Editing a minibinder against an alphaproteobacterial thioesterase

The binder covered an exposed strand edge and a neighbouring helix on a thioesterase family protein from Alphaproteobacteria. One strand of the 65-residue minibinder paired with that edge, while the following loop and helix lay against the target's helix. All structures and binding effects described here were computed, not measured.

Target sequence: MNPIIRFVITLVSASLASRVGVDDVTRTRMRVLPNDLDLNLHMTNARYLAIFDIAGMEFMIRAGLGRLMVGRGLRPLIGGRMIRHRFGVRPFERFTVSTRVLCWDDKWFYLDQRMETGRGVAAVVLTKGLVRDAGRAQTVRPDELLRSIGAAREAPSITPEIARWLAAEQMLRVQDDC

Starting binder: MEKVFESDNVVLYKDDDGWEITVYSDDGRDTYSFYIYEGGDDDYDYTAENMASVARFLYDEYFDR

Each round edited the incumbent, the best binder so far, and was judged against it.

1. The first edits were S to Q at position 33 and G to I at position 39. Strand residue S33 hydrogen-bonded to target N45 and paired with the I83 backbone; loop residue G39 grazed target L77. The variant ranked better and became the incumbent. Q33 added a hydrogen bond to target H85, and I39 packed against L77, W108 and L130. Longer polar reach or added hydrophobic burial could explain this.

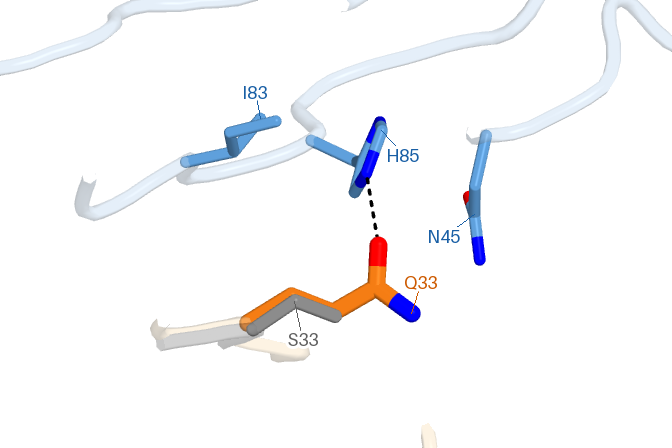
S to Q at position 33 (old side chain gray, new orange), with target N45, I83 and H85 in blue. Here and below, any dashes link polar atoms that lie close in one sampled model; a bond that most other predictions lack is treated as absent in the text.

2. Next came E to R at position 20, Y to L at 32 and D to E at 41. E20 brushed target N45, Y32 contacted M82 and R84, and loop residue D41 formed salt bridges with K107 and R132. The combination was a predicted gain and was carried forward. R20 remained peripheral, and L32 kept its packing without tyrosine's hydrogen bond. E41 retained both bridges and reached target W108 and L130, which binder I39 relinquished. No edit could be credited alone.

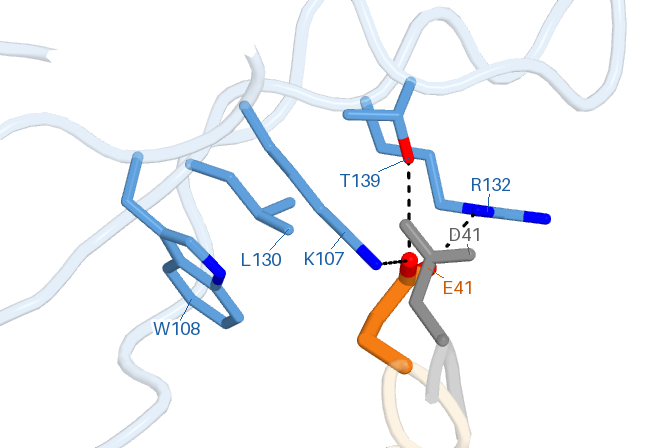
D to E at position 41, with target K107, W108, L130, R132 and T139.

3. This round combined D to M at position 45 with L to D at 58. Loop residue D45 contacted target V174 and the L172 backbone; helix residue L58 skimmed M82 and A168. The variant ranked far worse. M45 kept only the backbone bond, and D58 barely reached target R164. A charge in this nonpolar setting may have been costly.

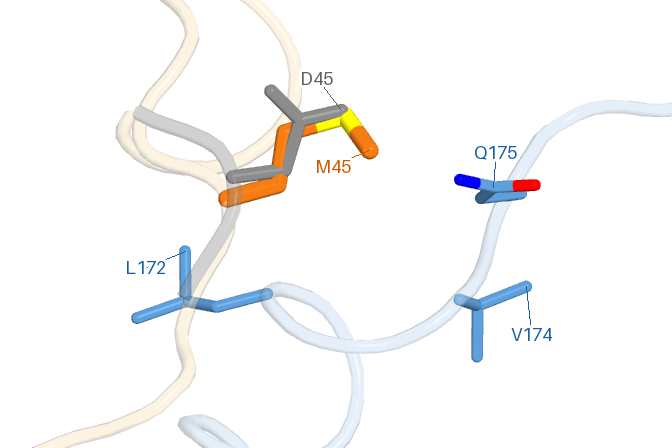
D to M at position 45, with target L172, V174 and Q175.

4. The edits were Q to H at position 33, Y to D at 44 and Y to F at 62. Q33 bonded to target H85, loop residue Y44 lay against E169, L172 and R173, and helix residue Y62 touched M82, R84 and E161. The variant underperformed in silico. H33 shifted its bond to target N45, F62 touched M82 and R164, and D44 made no lasting contact. Losing the ring at 44 plausibly contributed.

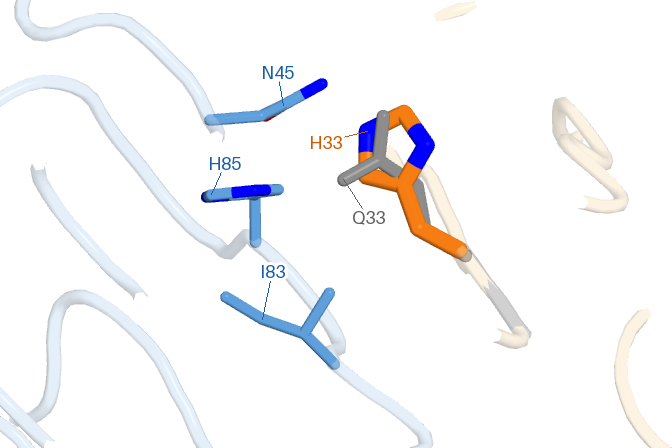
Q to H at position 33, with target N45, I83 and H85.

5. Three strand edits followed: Q to M at position 33, F to R at 34 and Y to F at 37. Q33 engaged target I83 and H85, F34 packed on M82 and W165, and Y37 covered I78 through G80. A large loss was predicted. R34 took over the pairing with target I83, M33 met M82, and F37 moved to L172. The strand had apparently slipped register, perhaps to keep arginine out of a hydrophobic site.

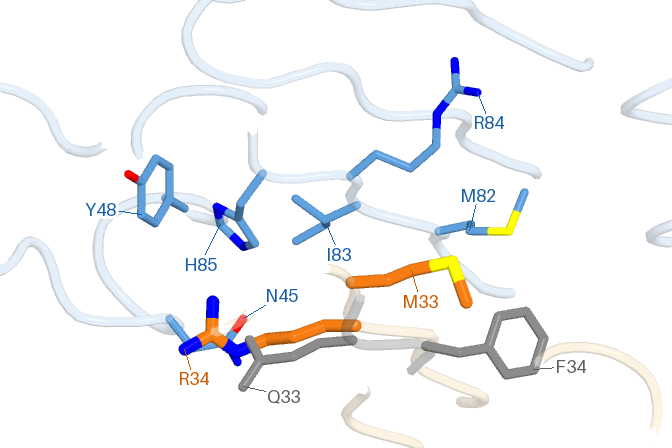
Edits at 33 and 34, the old binder overlaid on the new pose, with target N45, Y48 and M82 through H85.

6. The sole edit was E to V at position 61, a helix site resting on target R164. The variant ranked about level, and the incumbent stayed. Valine preserved the contact, suggesting that the negative charge contributed little.

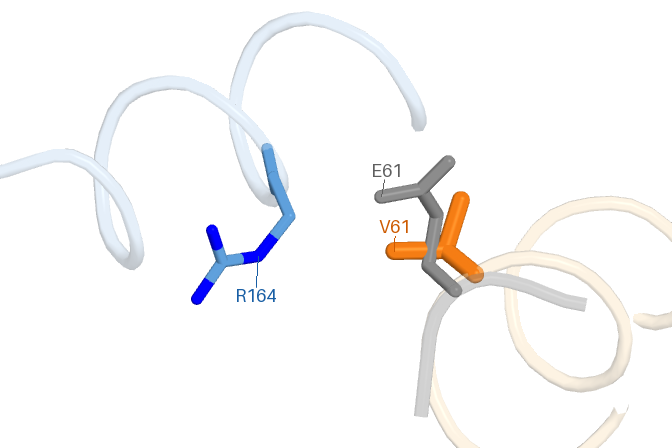
E to V at position 61, with target R164.

7. Y to L at position 44 accompanied N to F at 50. Y44 packed on target E169, L172 and R173 and hydrogen-bonded to E169; helix residue N50 grazed M171 and L172. The pair was far inferior by the score. L44 kept the packing partners without the bond, and F50 still made little contact. Leucine may have replaced a flat ring poorly, or the bulk at 50 may have disturbed the helix.

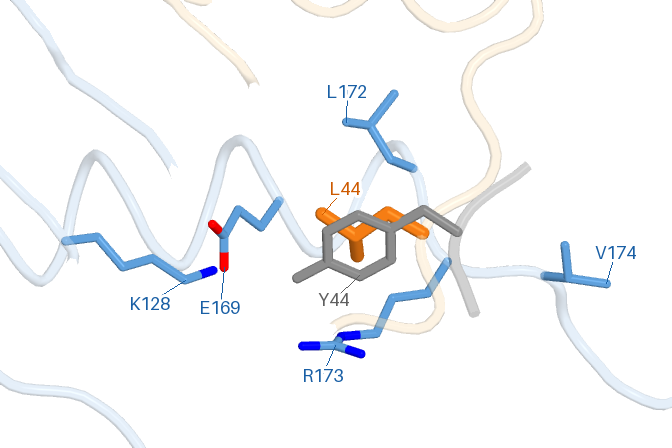
Y to L at position 44, with target K128, E169 and L172 through V174.

8. E to R at position 61 reversed the charge touching target R164. Predicted binding was essentially unchanged, and the edit was not kept. R61 packed there despite the like charges, again implying a tolerant site.

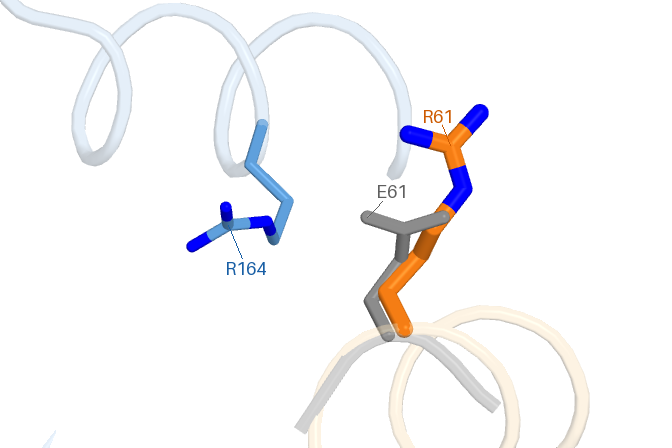
E to R at position 61, with target R164.

9. E to A at position 41 shortened the residue that bridged target K107 and R132, hydrogen-bonded to T139 and packed on W108 and L130. This was predicted to destabilize the complex severely. A41 held no steady contact. As the only edit, it suggested that the carboxylate anchored the loop in this basic patch.

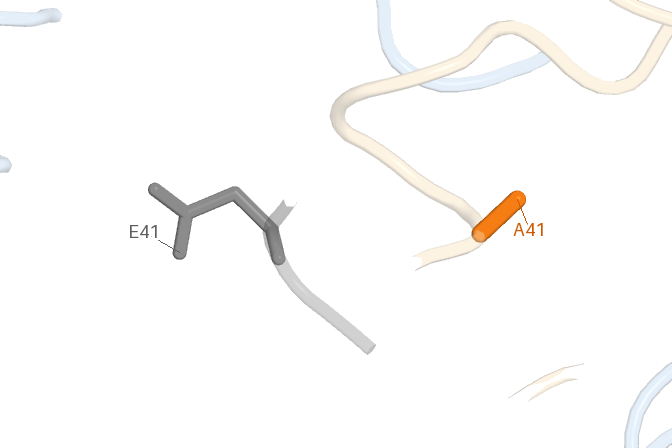
E to A at position 41, the old binder overlaid on the new pose.

10. The edits were L to K at position 32, E to R at 41 and E to F at 61. L32 touched target M82 and R84, E41 bridged K107 and R132, and E61 met R164. The variant ranked far worse, and no reliable binding arrangement emerged. Both new positive charges would have faced basic target residues, making repulsion a likely cause.

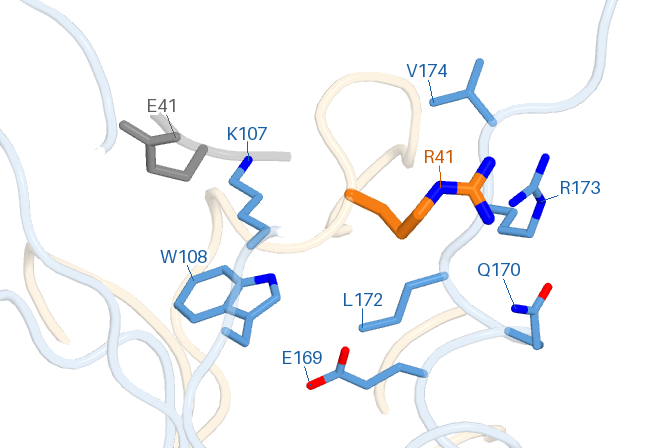
E to R at position 41, overlaid on the earlier pose, with nearby target residues including K107, W108 and R173.

11. This round made D to E at position 30, Y to F at 35 and V to A at 54. Loop residue D30 bridged target R84, strand residue Y35 packed on L49, R81 and I83, and helix residue V54 on A168, M171 and L172. The result was a predicted loss. E30 and F35 retained their partners, whereas A54 lost target A168, so thinner packing between the helices was a possible reason.

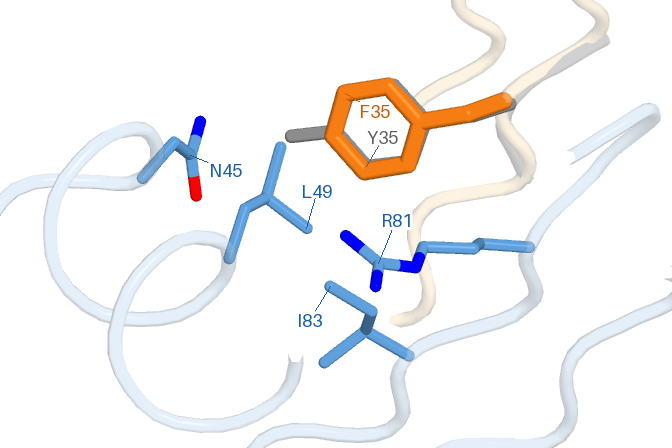
Y to F at position 35, with target N45, L49, R81 and I83.

12. Next were L to I at position 32, Y to N at 35 and E to D at 41. L32 contacted target M82 and R84, Y35 covered L49, R81 and I83, and E41 occupied the basic patch. The variant was comparable by the score and was not adopted. I32 kept its partners, N35 only its backbone bond to target R81, and D41 both salt bridges. Charge seemed more important than length at 41, and the ring at 35 appeared dispensable in this combination.

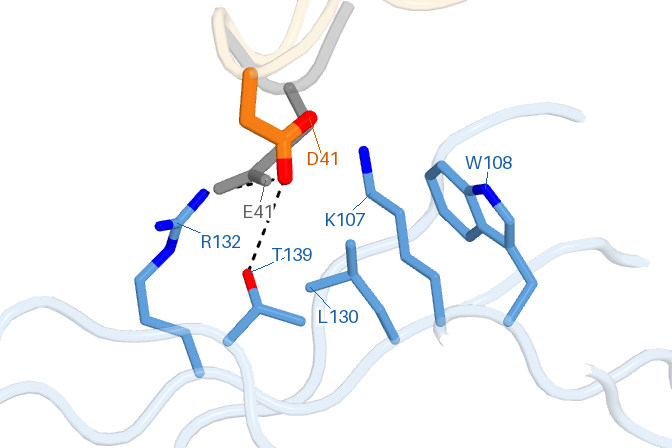
E to D at position 41, with target K107, W108, L130, R132 and T139.

13. I to Q at position 36 came with I to L at 39 and L to Q at 58. Strand residue I36 lightly touched target G79, G80, E169 and L172; I39 packed on L77; L58 skimmed M82 and A168. The variant underperformed badly in silico and could not be placed confidently on the target. The glutamines may have disrupted hydrophobic packing that supported the binder's fold.

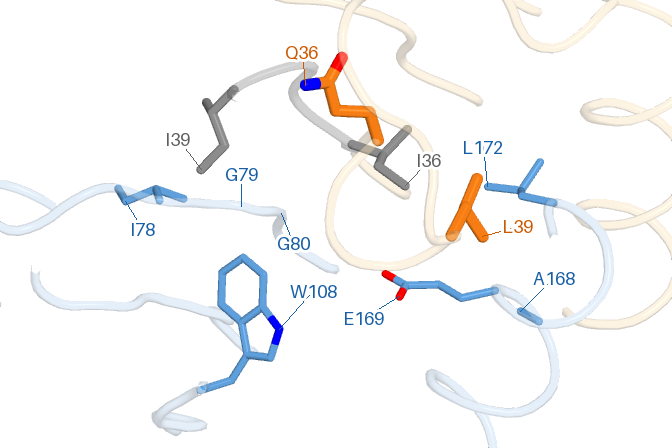
Edits at 36 and 39, overlaid on the earlier pose, with target residues including I78 through G80, W108 and L172.

14. L to P at position 58 altered the helix residue lying near target M82 and A168. A large predicted loss followed. P58 made no stable contact, and binder F57 lost target A167. Proline probably distorted the helix, although all three replacements here also removed leucine's hydrophobic bulk.

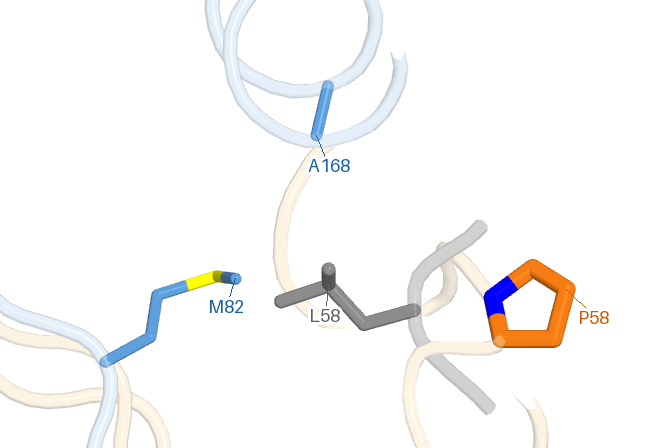
L to P at position 58, with target M82 and A168.

15. Y to F at position 44 removed the hydroxyl from the ring that lay on target E169, L172 and R173 and bonded to E169. The variant outperformed the incumbent in silico and replaced it. F44 kept all three packing partners, while binder Y37 gained a hydrogen bond to target R81, I39 regained W108 and D42 bridged K128. The ring evidently sufficed and may have let the loop settle better.

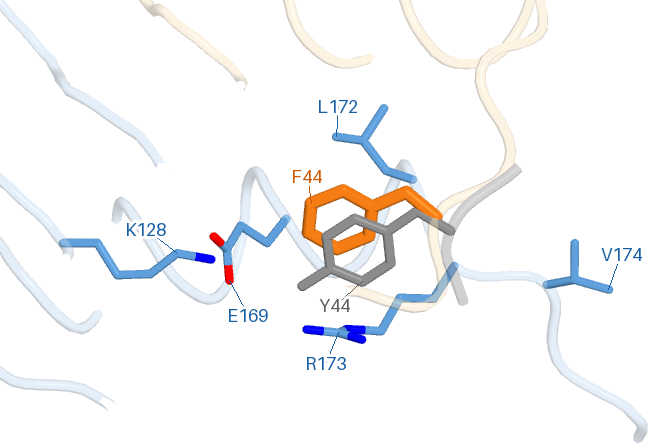
Y to F at position 44, with target K128, E169 and L172 through V174.

16. The edits were Q to M at position 33, D to E at 42 and M to H at 51. Q33 hydrogen-bonded to target N45 and H85, loop residue D42 bridged K128, and helix residue M51 packed on L172. The variant ranked far worse. M33 lost both side-chain bonds, E42 added target W108 and R173, and H51 still touched L172. The lost bonds, or a polar ring against leucine, may have outweighed the additions.

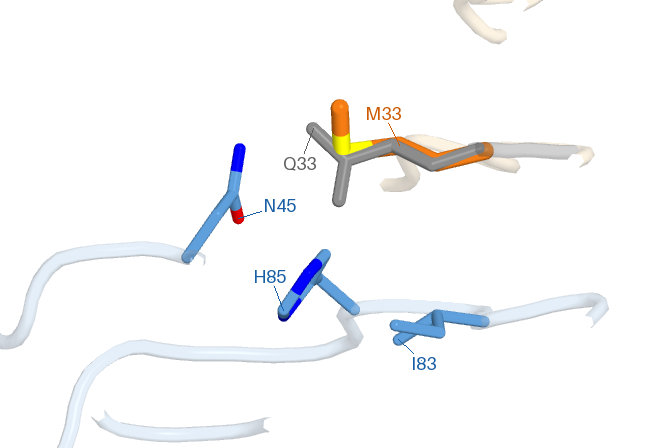
Q to M at position 33, with target N45, I83 and H85.

17. D to G at position 8 changed a loop residue with no steady target contact. Neither gain nor loss was predicted, and the incumbent stood. Glycine likewise stayed off the interface, which probably explained the indifference.

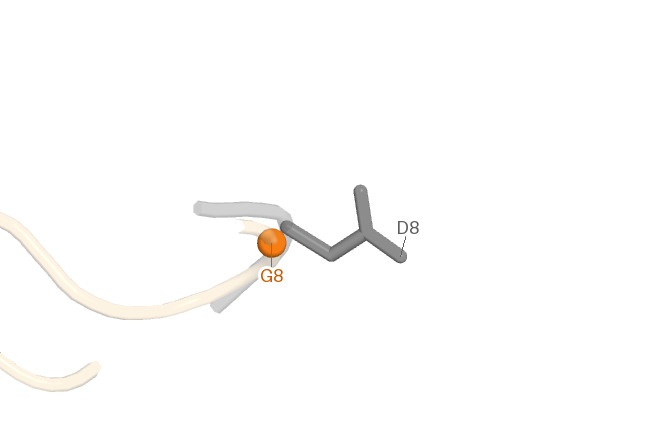
D to G at position 8, with no target residue nearby.

The best design came from round 15 and ranked far better than the start, with a confidently predicted interface. It carried R20, L32, Q33, I39, E41 and F44.

Final binder: MEKVFESDNVVLYKDDDGWRITVYSDDGRDTLQFYIYEIGEDDFDYTAENMASVARFLYDEYFDR

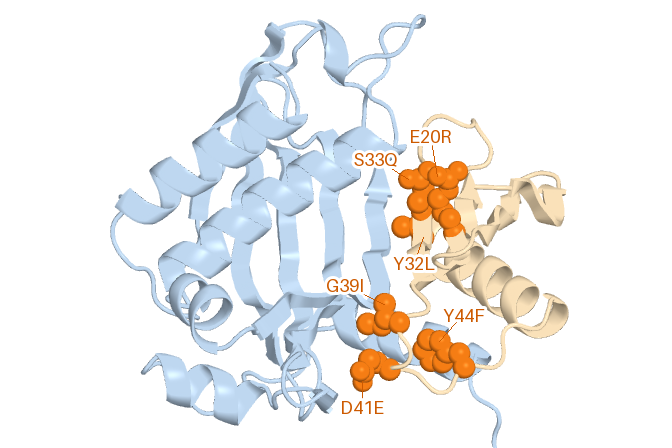
The final complex, target pale blue and binder pale orange, with changed side chains as orange spheres.

The predictions favored a binder strand paired in register with target G79, R81, I83 and H85. Along it, the best design used glutamine at 33 for target N45 and H85, and phenylalanine at 34 for M82 and W165. In the loop, they favored a hydrophobic residue at 39 beside target L77 and W108, an acid at 41 for K107 and R132, and phenylalanine at 44 against E169, L172 and R173. The binder's helix appeared best served by nonpolar residues at 51, 54, 57 and 58, facing target M82, A168, M171 and L172, whereas positions 8 and 61 tolerated change.

The clearest things to avoid were removing the acid at 41 and placing proline at 58. Combined edits also argued, less directly, against positive charge facing the target's basic residues and against polar replacements at the binder's hydrophobic positions 34, 36, 51 and 58.